Minibinder variants against a Sphingobacterium YchJ-like protein

The target was a YchJ-like middle NTF2-like domain-containing protein from Sphingobacterium. Its site was a stretch of strands and adjoining loop, with both nonpolar side chains and exposed backbone.

Target sequence: MIKANDACPCCSGSAFSECCQLIHLSPAKAQTAEALMRARYSAFATADIDFLYNTYHPTTKRFQNKNSIRQWAMENKWMQLVILKSTIHTVEFEAHYLDANMEVQVHHEKSTFKKQGELWYYVDGH

Starting 65-residue minibinder: QKVRFSKKELKEFKRLYKEAMKDKKIRRQFERVFGKKPEKMGPRELKYAYNFLLYALEELRKKKQ

Co-folded model of the target and the binder:
Amino acid sequence: MIKANDACPCCSGSAFSECCQLIHLSPAKAQTAEALMRARYSAFATADIDFLYNTYHPTTKRFQNKNSIRQWAMENKWMQLVILKSTIHTVEFEAHYLDANMEVQVHHEKSTFKKQGELWYYVDGH
Amino acid sequence: QKVRFSKKELKEFKRLYKEAMKDKKIRRQFERVFGKKPEKMGPRELKYAYNFLLYALEELRKKKQ
């Protein structure tokens, strides 16, 4: 259970309450694609499924399944986020997690983001 | 960015480490992932290892139920 004064799961170095929790409470506070990506990672770590679902871009949101997102978030234990490269619309990262077999896995992804109105949205990743 | 590893966390780390190393699978994964003893780890690596120990022991407890 991540507490407000614990280090933020996104590994920014700030407390959760001063970092991703602010964005979970008010998505407009994500001012960059990287900020949103960090907040989405923290949402996996805290099982905030609504935040994850609602931050999909409209073009891809319709293909998402909340139960699948929940299963992925809850089956794994999220250990570390490493940002490899950020641009205006992309974030390349590694997510380190412990799987159900007690094996450490590293998920590598180049994620694409778009700003629509005042909000950033996650589009897709490869 | 400064990564802190508090005295409270270090005390809990040592407790979890002793328990975790009793399990052969957890011990092998720890060695594969870190390749060193906790005494040689800096604060960032200790934080990662701490999370590993917490989660690995949690999973072990579930499987024994």

At the start, binder helix 2 ran along target residues Asn101 to Val104, while helix 3 crossed the target's Lys77, Met79, Gln80, His96, Leu98 and Met102. Nothing was tested at the bench, so all structures and effects on binding are computed predictions. Each design was made from the current lead, initially the starting sequence, and compared with it.

The first design combined Lys2→Gln and Glu59→Asp. Binder Lys2, in a loop, had no lasting contact with the target, and Glu59 on helix 3 rested against target Met102. The pair was predicted to be deleterious and was dropped. No reliable bound arrangement emerged. The shorter aspartate may offer methionine less nonpolar surface, but neither edit was tried alone.

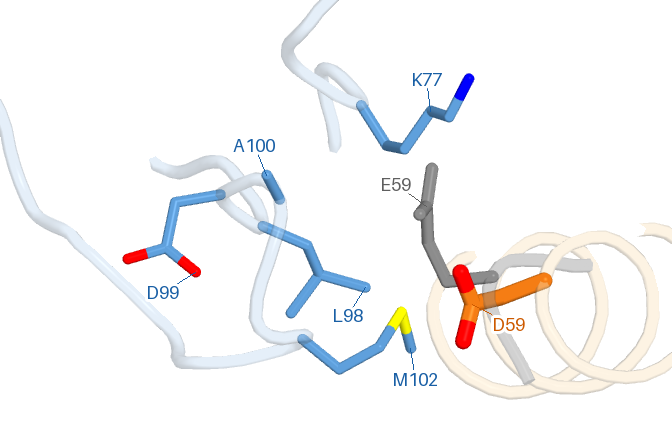
Glu59→Asp, with the old side chain gray, the new one orange, and target Lys77, Leu98, Asp99, Ala100 and Met102 blue. The close-ups each come from a single predicted structure, whose polar contacts are dashed; the description keeps to bonds found in a majority of the models.

Gln29→Lys changed a helix 2 residue that lay against target Glu103 and hydrogen-bonded to the backbone of target Val104. This edit was predicted to be deleterious, leaving the lead unchanged. The binder could not be placed with confidence. A plausible cause was that lysine could not reproduce the amide's backbone bond.

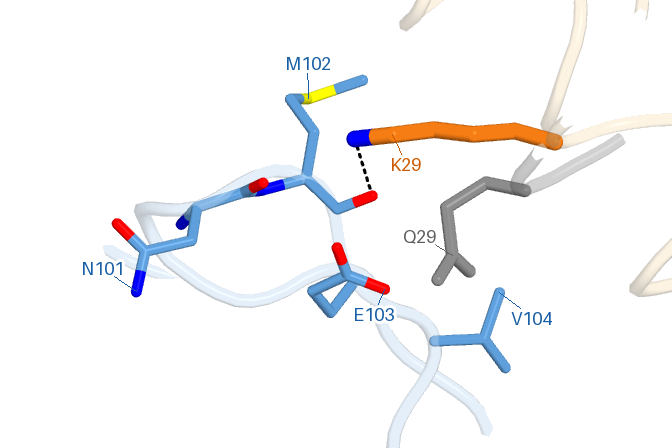
Gln29→Lys beside target Asn101, Met102, Glu103 and Val104.

Ala56→Tyr enlarged a helix 3 residue that only grazed target Leu98 and Met102. Predicted to be deleterious, it was set aside. The binding geometry was uncertain, though a gap that accommodated a methyl group may have been too small for an aromatic ring.

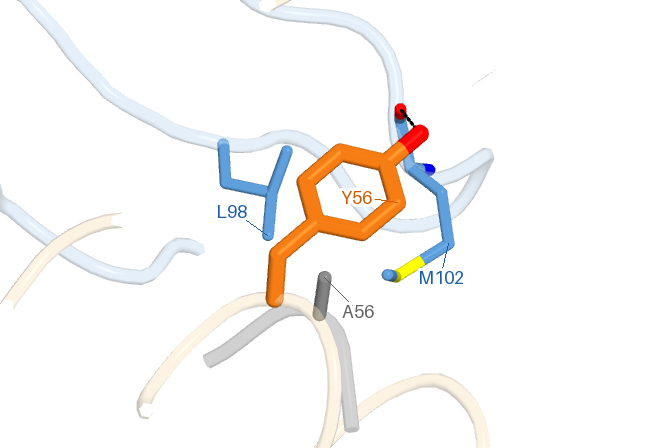
Ala56→Tyr with target Leu98 and Met102.

One helical turn along, Leu60→Phe replaced a side chain that sat against target Met102. The change was predicted to be deleterious, and the starting sequence remained the current lead. There was no dependable complex to inspect, so a poor fit of the larger, flat ring was only a guess.

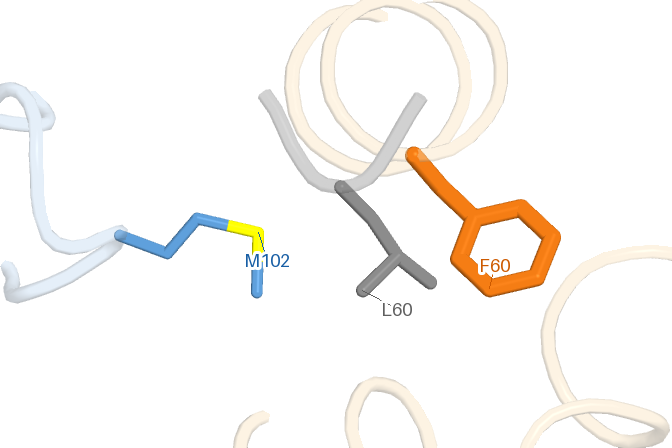
Leu60→Phe next to target Met102.

Lys47→Arg kept the positive charge at a helix 3 position with no consistent target partner. It was predicted to be beneficial and became the current lead. Arg47 made no steady contact either, but binder Val3 now touched target Ala7 and Ala15 and formed a backbone-to-backbone hydrogen bond with target Gly13. Binder Ile26 lost its contact with target Met102, and binder Lys63 its bond to the target's Ala100 backbone. The benefit may have been indirect, through a shift toward the target's N-terminal loop.

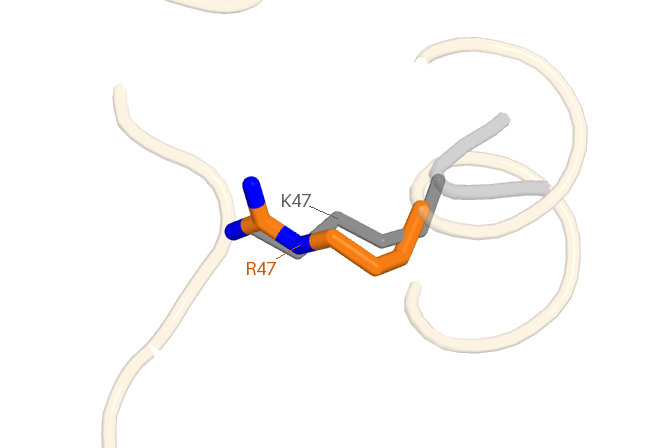
Lys47→Arg, with no target residue near enough to be drawn.

With Arg47 in place, Phe5→Leu altered a residue in the binder's N-terminal loop that had no persistent contact with the target. The edit was predicted to be strongly beneficial and was carried forward. Leu5 also stayed off the target. Binder Val3 gave up its recent contacts, while binder Lys2 settled against target Asn5 and Ala7 and hydrogen-bonded to the Asn5 backbone. Leucine perhaps let the loop sit differently, although this exchange of contacts did not clearly explain so large a gain.

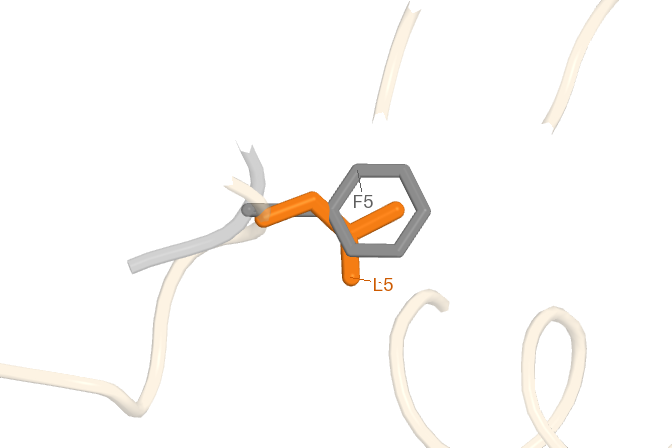
Phe5→Leu, with no target residue within drawing distance.

The next design paired Gln1→Leu with Leu60→Ile. In the current lead, binder Gln1 just brushed target Gly13, and Leu60 made only light contact with target Met102. Together the edits were predicted to be strongly deleterious, and neither was kept. Leu1 lay more fully against Gly13 and Ile60 against Met102, so the contacts did not account for the result. Beta-branched isoleucine may have suited the helix less well, but its share of the loss was unknown.

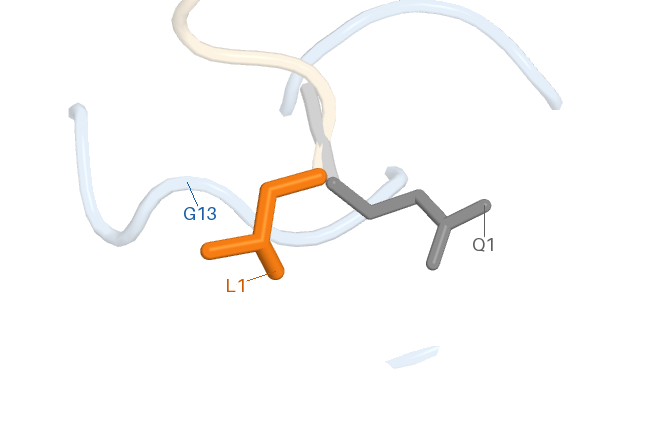
Gln1→Leu near target Gly13.

Arg47→Phe and Tyr55→Ser were made together on helix 3. By now Arg47 leaned on target Ala7, while Tyr55 covered target Lys77 and Met79. The design was predicted to be strongly deleterious and was discarded. Phe47 met target Ala7 and Cys11, and Ser55 touched target Lys77 and Leu98 but not Met79. Binder Lys2 lost its hold on target Asn5 and Ala7, and binder Glu9 approached the similarly charged target Asp6. These changes apparently outweighed a new contact from binder Val3 to target Cys11 and a salt bridge from binder Glu58 to target Lys77. Removing the ring from Met79 was a likely cost, though the edits were not separated.

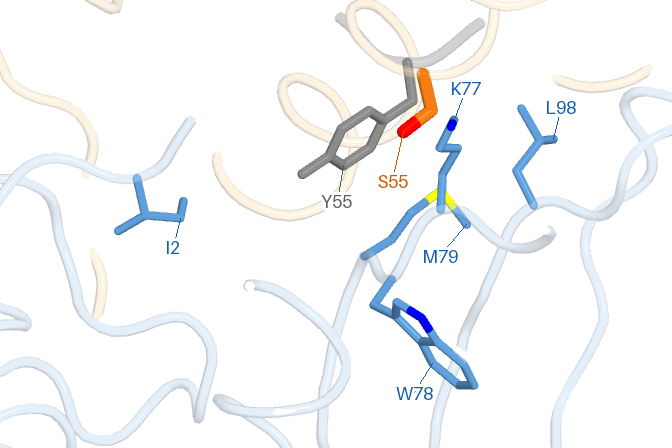
Tyr55→Ser among target Ile2, Lys77, Trp78, Met79 and Leu98.

Phe52→Ser put a small polar group on helix 3 where a ring had contacted target Met79, Leu98 and Val104. It was predicted to be strongly deleterious, so Phe52 stayed. The variant had no trustworthy placement on the target. Serine probably could not cover this hydrophobic patch, which suggested that the phenylalanine served as an anchor.

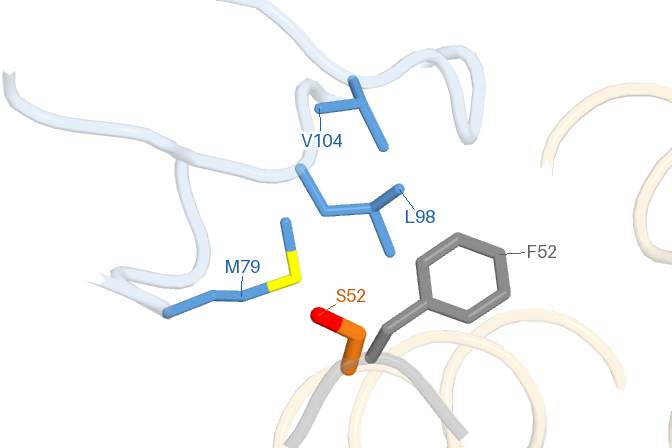
Phe52→Ser, with the variant laid onto the earlier design's pose beside target Met79, Leu98 and Val104.

Gln29→Lys was then tried on the lead carrying Leu5 and Arg47, where the glutamine still touched target Glu103 and bonded to the Val104 backbone. Here it was predicted to be strongly deleterious and was not retained. Lys29 formed a salt bridge with Glu103 and bonded to the backbone of target Asn101, and binder Tyr55 gained a bond to the target's Trp78 backbone. However, neither position 29 nor binder Arg32 bonded to Val104 any longer, and binder Lys25 let go of target Asn101 and Met102. The new charge pair seemed a poor trade for that network.

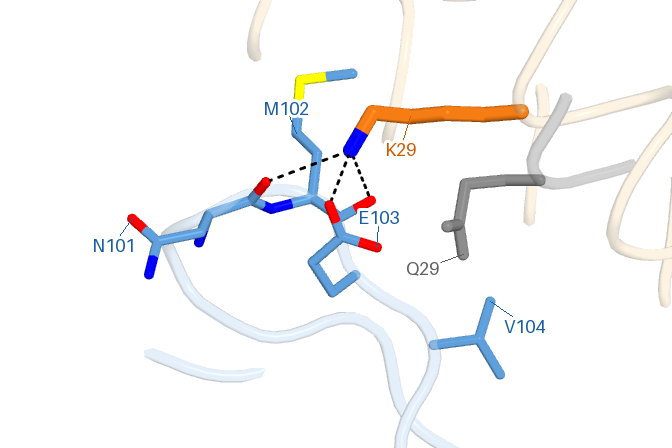
Gln29→Lys alongside target Asn101, Met102, Glu103 and Val104.

Gln29→Ile placed a nonpolar side chain at the same position, opposite target Glu103 and Val104. The lead again stood, as the edit was predicted to be strongly deleterious. Ile29 rested on target Met102, while binder Arg32 and Arg44 lost their bonds to the target backbone at Val104 and Cys11, respectively. An isoleucine side chain cannot hydrogen-bond, and nonpolar contact was apparently no substitute.

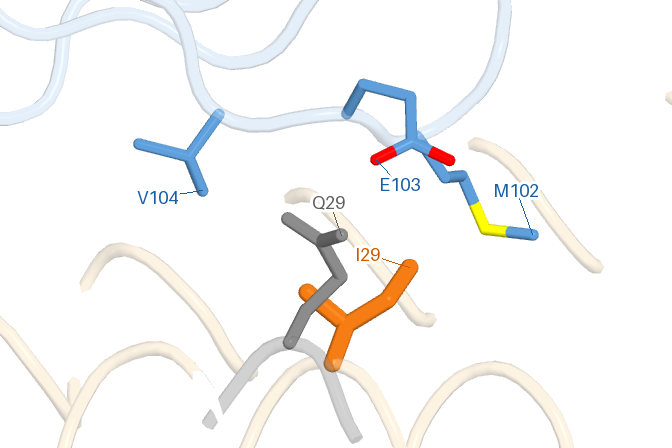
Gln29→Ile with target Met102, Glu103 and Val104.

Another design joined Gln1→Asn with Glu59→Leu. Binder Gln1 had skimmed target Gly13, and Glu59 had lain against target Met102. This combination was predicted to be beneficial, and both edits entered the current lead. Asn1 remained at the fringe of Gly13, whereas Leu59 reached target Leu98 as well as Met102. Binder Ala56 also closed on Met102, and binder Glu58 formed a salt bridge with target Lys77. Replacing a carboxylate with leucine beside hydrophobic residues was a reasonable explanation, but a contribution from Asn1 could not be excluded.

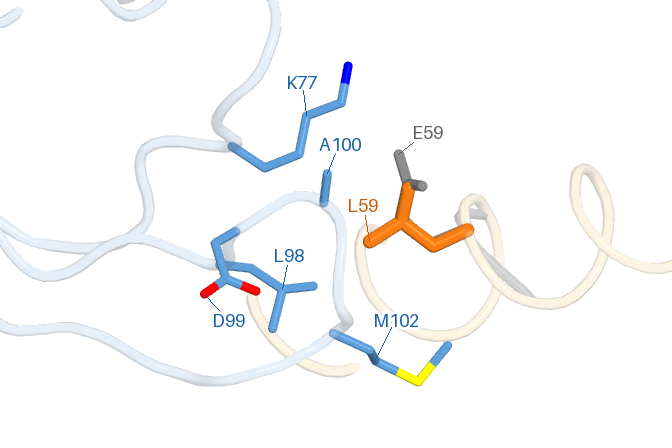
Glu59→Leu among target Lys77, Leu98, Asp99, Ala100 and Met102.

Gln29→Asn shortened the amide that met target Glu103 and Val104, and the accompanying Leu60→Lys put a charge where leucine touched target Met102. The pair was predicted to be strongly deleterious and was rejected. Asn29 bonded to the backbone of Met102 instead of Val104, binder Arg32 lost its own Val104 bond, and Lys60 scarcely reached Met102. Both the shorter reach and the reduced nonpolar contact could have contributed.

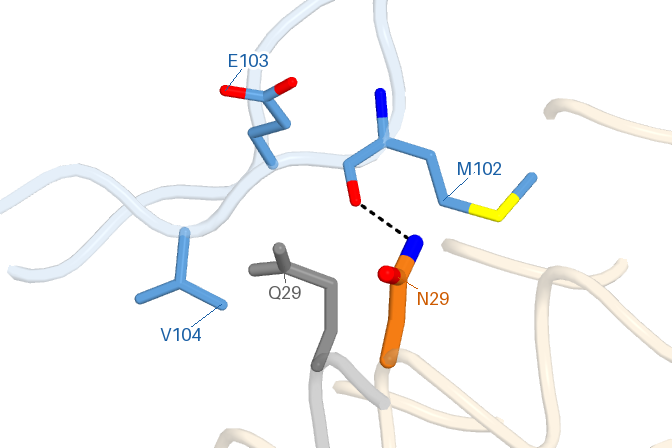
Gln29→Asn opposite target Met102, Glu103 and Val104.

Val3→Tyr and Leu59→Phe introduced aromatic rings. Binder Val3 had been in glancing contact with target Gly13, and Leu59 had spanned target Leu98 and Met102. Predicted to be deleterious, the design did not replace the lead. Tyr3 lay along target Cys11, Ser12 and Gly13 and bonded to the Ser12 backbone, and binder Lys2 gained a bond to target Asn5. Phe59 left Leu98 to contact target Ala100, Asn101 and Met102. Binder Gln29 came off target Glu103, and the salt bridge from binder Glu58 to target Lys77 disappeared. Extra loop contacts seemingly failed to offset the losses at the main site, though neither edit could be singled out.

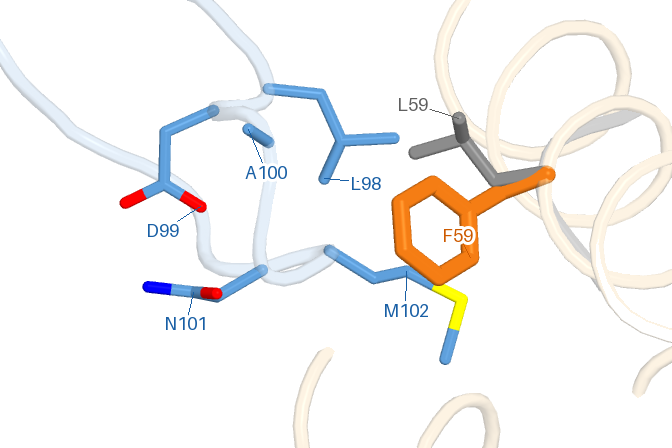
Leu59→Phe beside target Leu98 through Met102.

Lys25→Arg changed a helix 2 residue that bonded to the backbone of target Asn101 and lay against Met102. The edit was predicted to be neutral, and the lead kept its lysine. Arg25 held the Met102 contact without the hydrogen bond. Binder Leu59 moved from target Leu98 to Ala100, and binder Ala56 drew away from Met102. Either long side chain could probably supply the useful contact here.

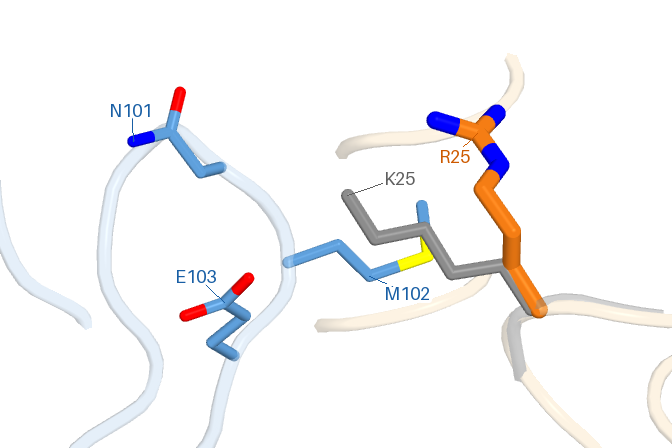
Lys25→Arg near target Asn101, Met102 and Glu103.

Gln29→Arg was combined with Leu59→Val, changing the binder's partner for target Glu103 and Val104 along with its partner for Leu98 and Met102. The result was predicted to be deleterious, and neither edit was adopted. Arg29 touched Met102, bonded to the target backbone at Asn101 and Met102, and formed a salt bridge with Glu103. Binder Arg32 exchanged its Val104 bond for a Glu103 salt bridge, binder Lys25 lost its Asn101 bond, and binder Lys63 bonded to the target's Ala100 backbone. Val59 reached only Met102, which binder Ala56 no longer pressed against. The missing Val104 bonds echoed earlier position 29 variants, although the lost Leu98 contact may also have mattered.

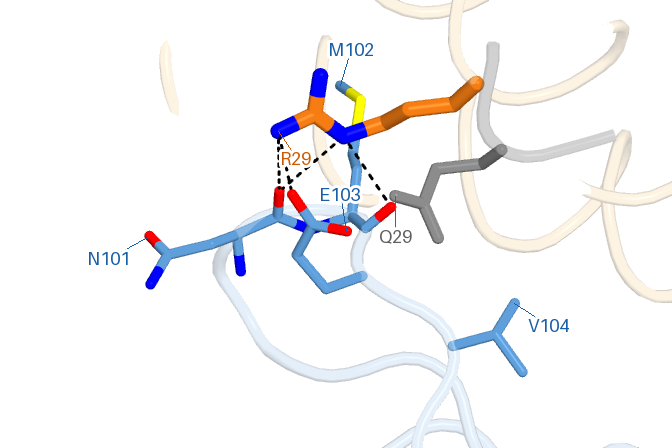
Gln29→Arg with target Asn101, Met102, Glu103 and Val104.

The best design overall carried Gln1→Asn, Phe5→Leu, Lys47→Arg and Glu59→Leu. It was predicted to be far better than the start, and its interface was modelled with confidence.

Final sequence: NKVRLSKKELKEFKRLYKEAMKDKKIRRQFERVFGKKPEKMGPRELRYAYNFLLYALELLRKKKQ

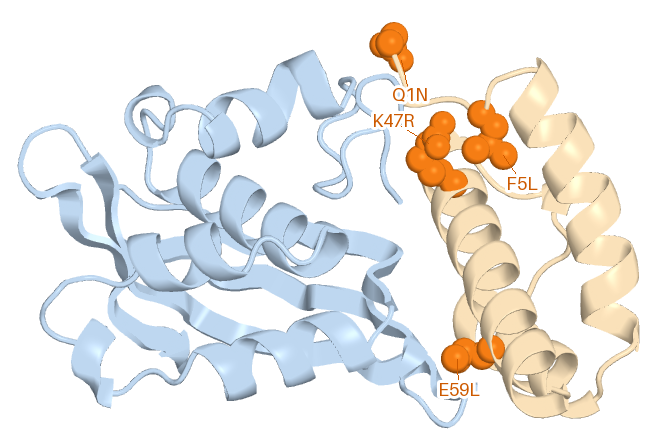
The whole final complex, with the target pale blue, the binder pale orange, and side chains that differ from the start as orange spheres.

The predictions favored a binder that covered the target's Met79, Leu98, Met102 and Val104 with well-fitted nonpolar side chains. On helix 3, that meant an aromatic ring at position 52, a small residue at 56 and leucine at 60, with paired edits also supporting Tyr55 and Leu59. Binder Tyr48, Asn51 and Glu58 made polar contacts with target His96, the Met79 backbone and Lys77, respectively, but were never varied. On helix 2, the preference was for Gln29, which joined Arg32 in bonding to the target's Val104 backbone, while position 25 accepted lysine or arginine. Away from this core, binder Leu5 and Arg47 were favored, possibly because they helped the binder's N-terminus meet the target's.

The predictions argued against shrinking the rings at binder positions 52 or 55 to serine, adding rings at 56, 59 or 60, and replacing Gln29, with the evidence at 55 and 59 coming only from paired edits. Added salt bridges and loop contacts did not pay off in designs that gave up the Val104 backbone bonds or part of the hydrophobic cover.